# Tuning a minibinder against an Actinomyces OmpA family protein

The starting design is an 83-residue minibinder that lays two helices and its N-terminal loop against an OmpA family protein from Actinomyces.

Target sequence: MASLSGDVTFDVDSSALTDRAKQVLDEIVKRWNGKPPATVTVVGHTDSVADDAHNQTLSEQRAKAVADYLTSKVPSLNVQSSGKGESEPVASETNADGSVNEAGKAANRHVDVRWG

Starting design: SLFYVDEELMVRYAREMIENAREIVRRRKREGASREELEELAAASRKNFDMWRRGMLERGAPASVLEELAREFDRVVRRAIDS

The predicted pose of the binder on its target:
Amino acid sequence: MASLSGDVTFDVDSSALTDRAKQVLDEIVKRWNGKPPATVTVVGHTDSVADDAHNQTLSEQRAKAVADYLTSKVPSLNVQSSGKGESEPVASETNADGSVNEAGKAANRHVDVRWG
Amino acid sequence: SLFYVDEELMVRYAREMIENAREIVRRRKREGASREELEELAAASRKNFDMWRRGMLERGAPASVLEELAREFDRVVRRAIDS
């Protein structure tokens, strides 16, 4: 499994992969060393800033971009992609005093790539 | 196997959360909060940090790194309360 930061993988409010994202994905493919897994699951996540419908769409588009890139490198790969929008946070986006936790929001902006 | 691909970024986020907790405690202390209130604030901040650590562990982050960050959290926040 690999967890990719949304801020490193995409530009703001974008689903286009950065060069850094492609480097990371290429390293994952290289790690398979010609023996790719039967199935890869890609799940996108956002922070809670925009509305639910926007975040759902963005997370889906981001997961699909990653999935499409992997398929372009390994055409036989079965890649399943989905978006969870803001519904599955890994960190609180507010601090104990109620202020904004920017690091928590950053952690919630990610794409998970799971195989095996 | 499970791997966390960007460990350096993970550690950076963790240290930012630790610094946020430290700053919150120091601000409330300057504002006259009691030690009991500071301890409650530290406990709430630690609970949030533990939520994040569990999420990273489930994604394959190294357990030893996450435990070291928890110790760092405690050292930094305790010093802020005691200073």

On the binder's first helix, Tyr13 and Met17 meet target Ala103, Ala106 and Ala107, while Ile24 and Arg27 reach the target loop around Asp97. The second helix follows that loop from target Ala96 back to Val90, and its Arg59 forms a salt bridge with target Asp112. The binder's N-terminus makes backbone hydrogen bonds with target Met1.

All structures and binding outcomes here are computed predictions, not laboratory measurements. Each candidate makes one swap in the binder's parent sequence, meaning the best design so far.

## 1. Lys47 to Arg

Problem: What follows from exchanging one positive side chain for another on the second helix?

Solution: Lys47 to Arg leaves the modelled interaction about the same. Neither residue touches the target steadily, which probably explains the indifference, although contacts shift along the binder's N-terminal loop. Lys47 stays.

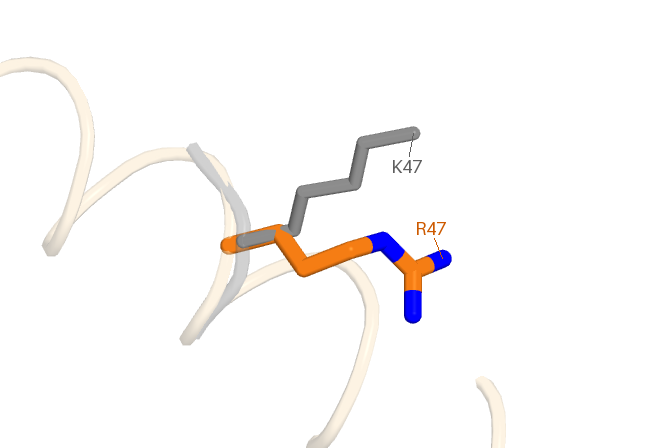
Lys47 to Arg, with the old side chain gray and the new one orange; target residues, blue in close-ups, are too distant to appear. In every panel, a dashed line is a polar contact in that particular model; some don't hold up in repeat predictions, and the text doesn't count them.

## 2. Glu16 to Tyr

Problem: How does an aromatic ring compare with an acid on the first helix?

Solution: With Glu16 to Tyr, the modelled interaction gets weaker. Glutamate only grazes target Glu102 and Ala103, whereas tyrosine rests against Ala103. Binder Asn48 gains a hydrogen bond to the backbone of target Thr94, and binder Val5 leaves target Val24. These mixed changes do not readily explain the loss, and the swap is dropped.

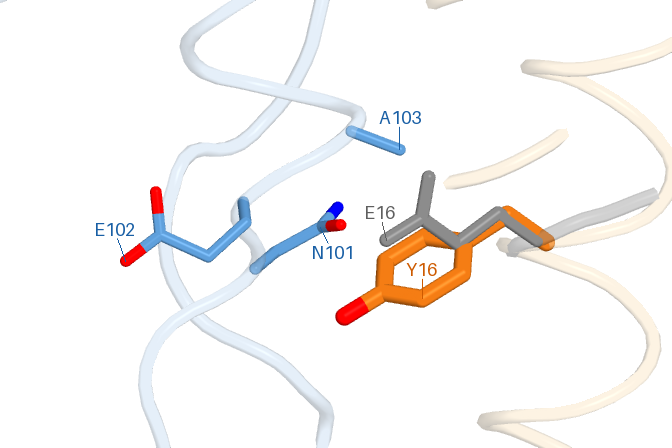
Glu16 to Tyr, beside target Asn101, Glu102 and Ala103.

## 3. Leu41 to Arg

Problem: What happens when a leucine on the second helix becomes long and charged?

Solution: Leu41 to Arg weakens the modelled interaction. Leucine lies against target Ala96, while arginine finds no lasting partner. An alanine methyl group offers nothing to a charge, so the lost nonpolar contact is the likely cost. Leu41 is kept.

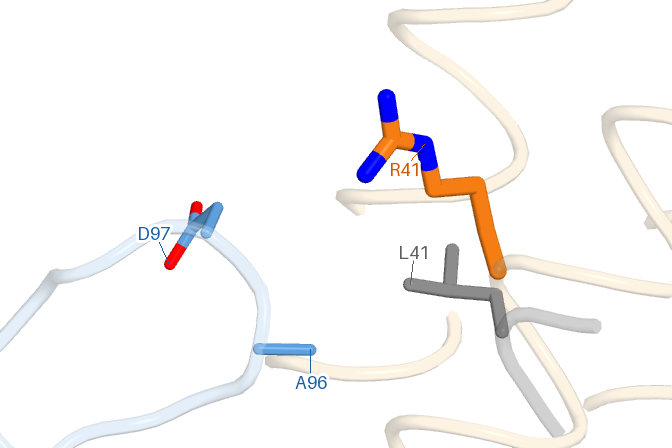
Leu41 to Arg, near target Ala96 and Asp97.

## 4. Ile24 to Arg

Problem: Position 24, on the first helix, faces a target aspartate. How does a positive charge fare there?

Solution: The modelled interaction gets far weaker with Ile24 to Arg. Isoleucine fits against target Asn95 and Asp97, but the arginine candidate cannot be placed reliably, so its contacts are unknown. The site may need a compact nonpolar shape more than an opposite charge. Ile24 remains.

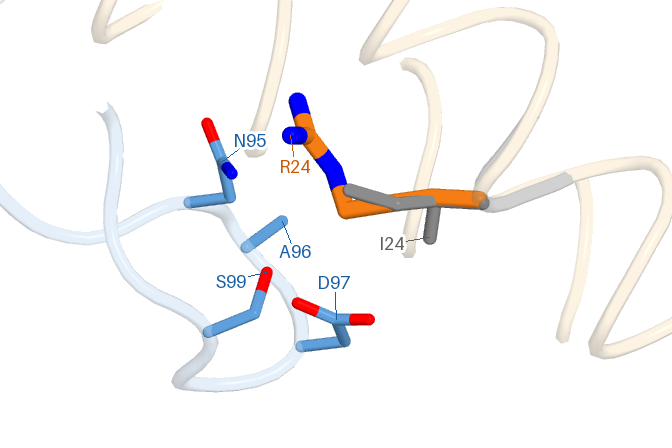
Ile24 to Arg, laid onto the earlier design's pose, with target Asn95, Ala96, Asp97 and Ser99.

## 5. Ser45 to Ile

Problem: What does a branched hydrophobic residue do in place of a small polar one on the second helix?

Solution: Ser45 to Ile makes the modelled interaction much weaker. Serine just brushes target Ala96, and with isoleucine the prediction settles on no dependable arrangement. Added bulk may crowd the target loop, though there are no contacts to confirm this. The parent sequence keeps serine.

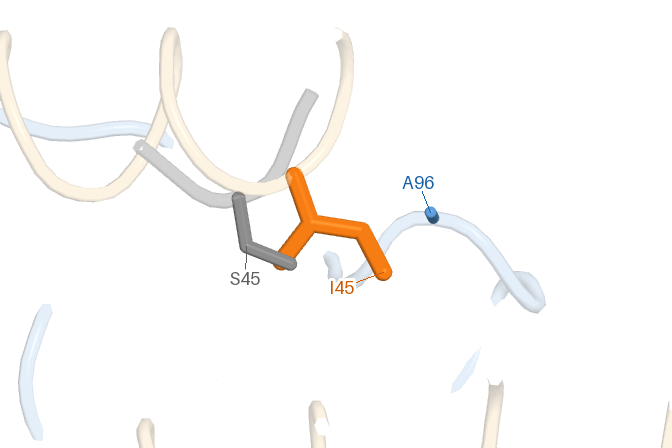
Ser45 to Ile, next to target Ala96.

## 6. Ile24 to Ser

Problem: How does a small hydrogen-bonding side chain serve at position 24?

Solution: Ile24 to Ser gives a weaker modelled interaction. Serine touches target Asp97 and hydrogen-bonds to it, but the contact with target Asn95 disappears, and the binder's N-terminal contacts rearrange. An exposed hydrogen bond competes with water and probably cannot repay the loss of isoleucine's fit. The swap is set aside.

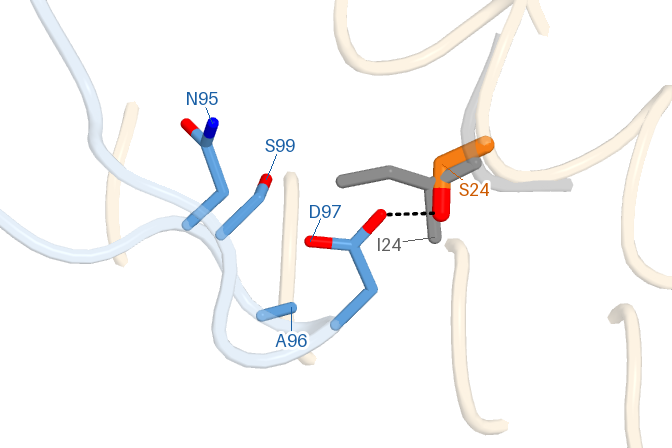
Ile24 to Ser, among target Asn95, Ala96, Asp97 and Ser99.

## 7. Glu16 to Phe

Problem: What does a ring with no hydroxyl do at position 16?

Solution: After Glu16 to Phe, the modelled interaction is far weaker. Glutamate's light touch on target Glu102 and Ala103 gives way to no stable contact. A hydrophobic ring left facing solvent may be unfavorable, but the contacts do not account for so large a drop. Glu16 stays.

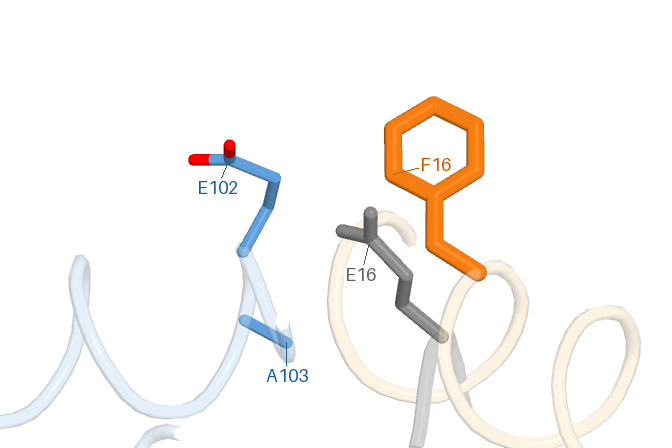
Glu16 to Phe, with target Glu102 and Ala103.

## 8. Ala44 to Trp

Problem: What comes of putting the largest side chain at position 44 on the second helix?

Solution: The modelled interaction weakens with Ala44 to Trp. Alanine hardly reaches target Ala96, while tryptophan covers both Asn95 and Ala96, and contacts shift at the binder's N-terminus. The rigid ring may sit awkwardly against the loop despite touching more of it. Alanine is retained.

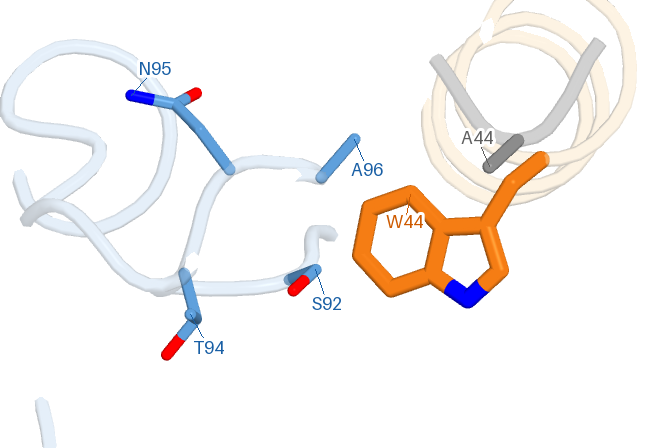
Ala44 to Trp, alongside target Ser92, Thr94, Asn95 and Ala96.

## 9. Glu16 to Leu

Problem: How does position 16 respond to a nonpolar residue without a ring?

Solution: Glu16 to Leu leaves the modelled interaction weaker. Leucine holds neither of the target residues that glutamate skims, Glu102 and Ala103, and the binder's N-terminal contacts shuffle. Tyrosine, phenylalanine and leucine all remove a charge, suggesting that this edge of the interface prefers an acidic or strongly polar residue. Glutamate stays.

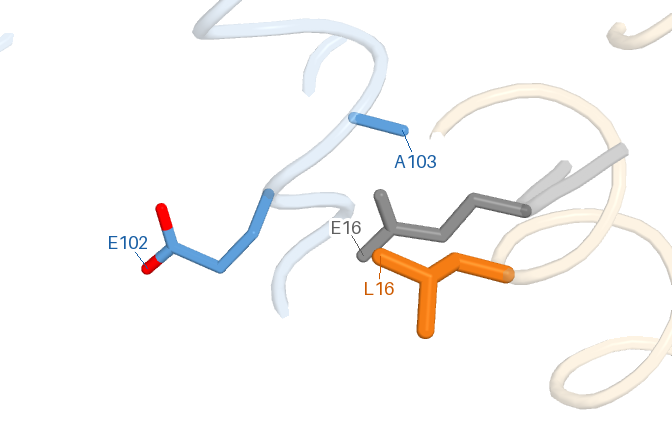
Glu16 to Leu, near target Glu102 and Ala103.

## 10. Ala44 to Arg

Problem: What does a flexible, charged side chain do at position 44?

Solution: The modelled interaction holds level with Ala44 to Arg. Arginine turns alanine's faint contact with target Ala96 into a hydrogen bond to its backbone. Flexibility may let it fit where tryptophan is costly, but the bond brings no evident gain, so the parent sequence stands.

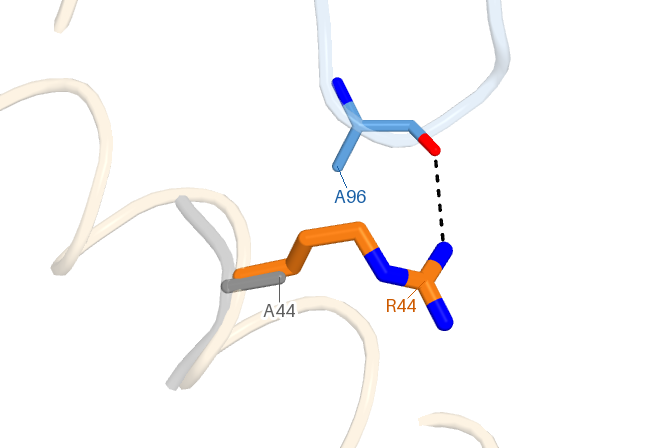
Ala44 to Arg, beside target Ala96.

## 11. Met51 to Phe

Problem: What happens when a methionine on the second helix becomes aromatic?

Solution: With Met51 to Phe, the modelled interaction gets stronger. Both residues lie against target Val90 and Ala91, so the gain plausibly comes from a broader, less flexible side chain covering the same nonpolar patch. Elsewhere, binder Asn20 meets target Asn95, and binder Val5 loses target Val24. This candidate becomes the parent sequence.

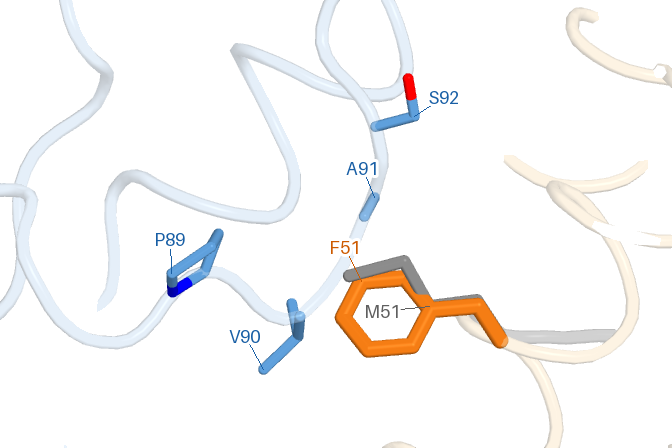
Met51 to Phe, with target Pro89, Val90, Ala91 and Ser92.

## 12. Arg27 to Tyr

Problem: With Phe51 in place, what follows from trading a charge on the first helix for a ring?

Solution: Arg27 to Tyr makes little difference to the modelled interaction. The salt bridge to target Asp97 goes and tyrosine makes no steady contact, while binder Arg59 gains one with target Ser3. The bridge may contribute little, as is common for exposed ion pairs. Arg27 is kept.

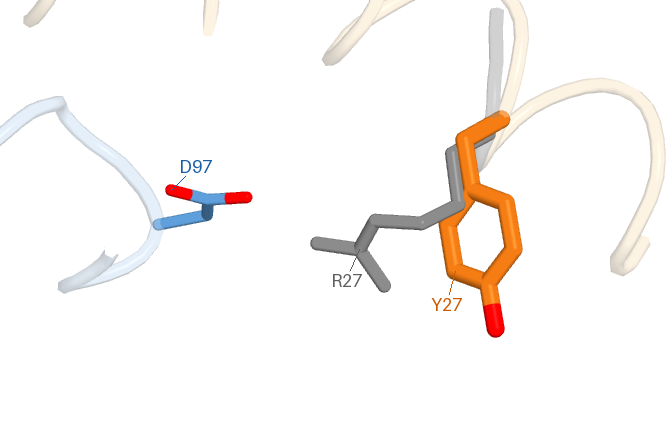
Arg27 to Tyr, near target Asp97.

## 13. Asn20 to Gln

Problem: What is the effect of lengthening an amide side chain on the first helix by one carbon?

Solution: Asn20 to Gln weakens the modelled interaction. Asparagine nestles against target Asn95, whereas glutamine hydrogen-bonds to it. Binder Glu16 loses target Ala103, although binder Val5 and Arg59 gain contacts. The shorter side chain may simply fit more closely, and it stays.

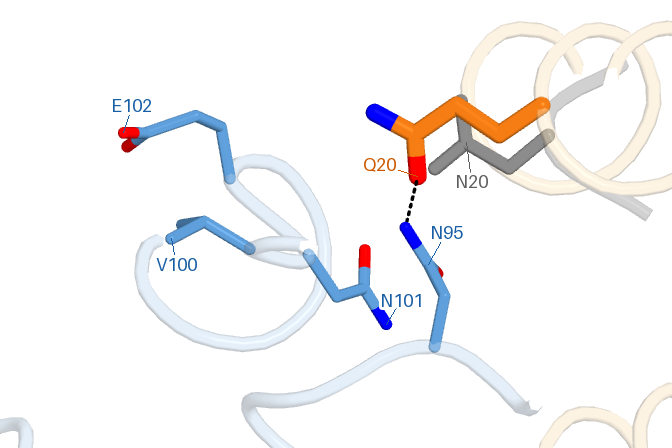
Asn20 to Gln, among target Asn95, Val100, Asn101 and Glu102.

## 14. Ile24 to Arg

Problem: How does arginine at position 24 fare when the parent sequence carries Phe51?

Solution: Ile24 to Arg again makes the modelled interaction far weaker. The parent's isoleucine sits on target Asn95 and Asp97, and the candidate has no trustworthy placement. The same result in both backgrounds points to a local need for isoleucine's shape. Ile24 remains.

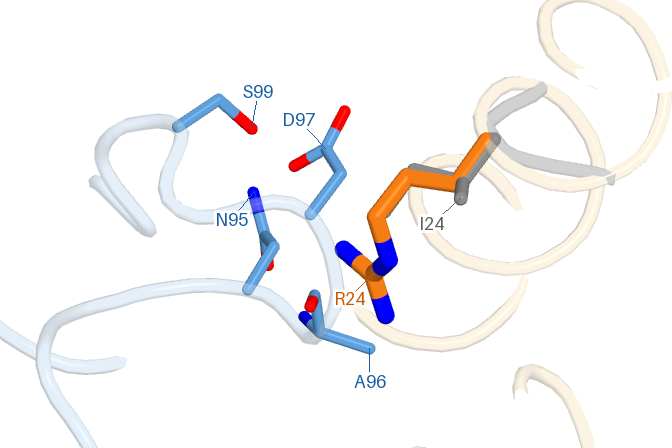
Ile24 to Arg, overlaid on the earlier design's pose, beside target Asn95, Ala96, Asp97 and Ser99.

## 15. Gly55 to Ala

Problem: What does one added methyl group do on the second helix?

Solution: Gly55 to Ala strengthens the modelled interaction. Glycine has no steady partner, but alanine reaches target Val90, one helical turn from binder Phe51. Alanine also favors helices more than glycine does, so both packing and helix stability may contribute. Binder Arg59 trades a hydrogen bond to target Ser3 for packing there and stops leaning on target His110. Ala55 joins the parent sequence.

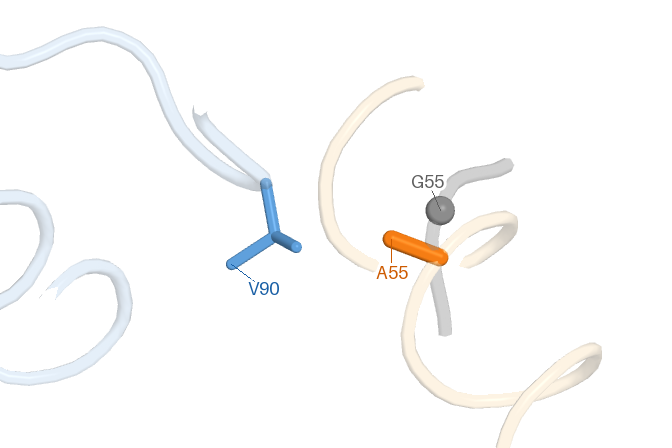
Gly55 to Ala, next to target Val90.

## 16. Leu2 to Arg

Problem: What does a positive charge do in the binder's N-terminal loop?

Solution: The modelled interaction is essentially unchanged by Leu2 to Arg. Leucine scarcely meets target Met1, while arginine pairs with it through a backbone hydrogen bond. Such a bond needs no particular side chain, which may be why the swap matters little. Leu2 stays.

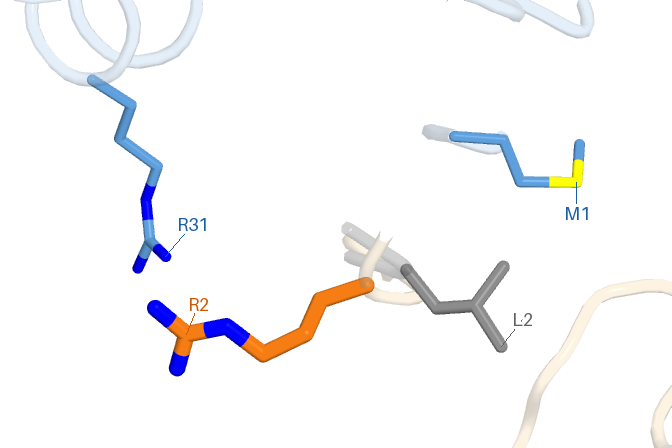
Leu2 to Arg, with target Met1 and Arg31.

## What this target wants

The best design carries Met51 to Phe and Gly55 to Ala. Its modelled interaction is far stronger than the starting design's, and its interface is predicted with confidence.

Final design: SLFYVDEELMVRYAREMIENAREIVRRRKREGASREELEELAAASRKNFDFWRRAMLERGAPASVLEELAREFDRVVRRAIDS

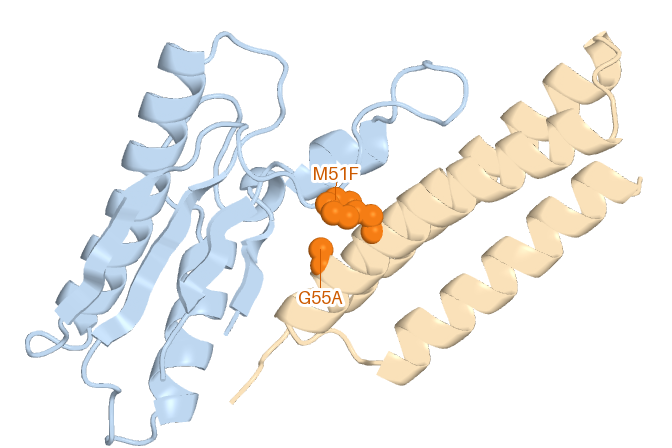
The final complex, with the target pale blue, the binder pale orange, and the changed side chains, Phe51 and Ala55, as orange spheres.

The predictions favor close nonpolar cover of target Val90 and Ala91, with an aromatic ring at binder position 51 and an alanine at 55, alongside Trp52 and Met56. Against target Asn95 to Asp97, they favor a short amide at binder position 20, isoleucine at 24, leucine at 41 and a small serine at 45. Binder position 16 does best as glutamate. Binder Tyr13, Met17, Asn48 and Arg59 also line the interface, though no swap tests them.

The changes to avoid, by these predictions, are arginine at binder positions 24 or 41, serine at 24, hydrophobic or aromatic residues at 16, branched bulk at 45 and tryptophan at 44. New side-chain hydrogen bonds at 20, 24 and 44 bring no predicted gain. What the predictions reward is a snugger fit on the hydrophobic patch around target Val90.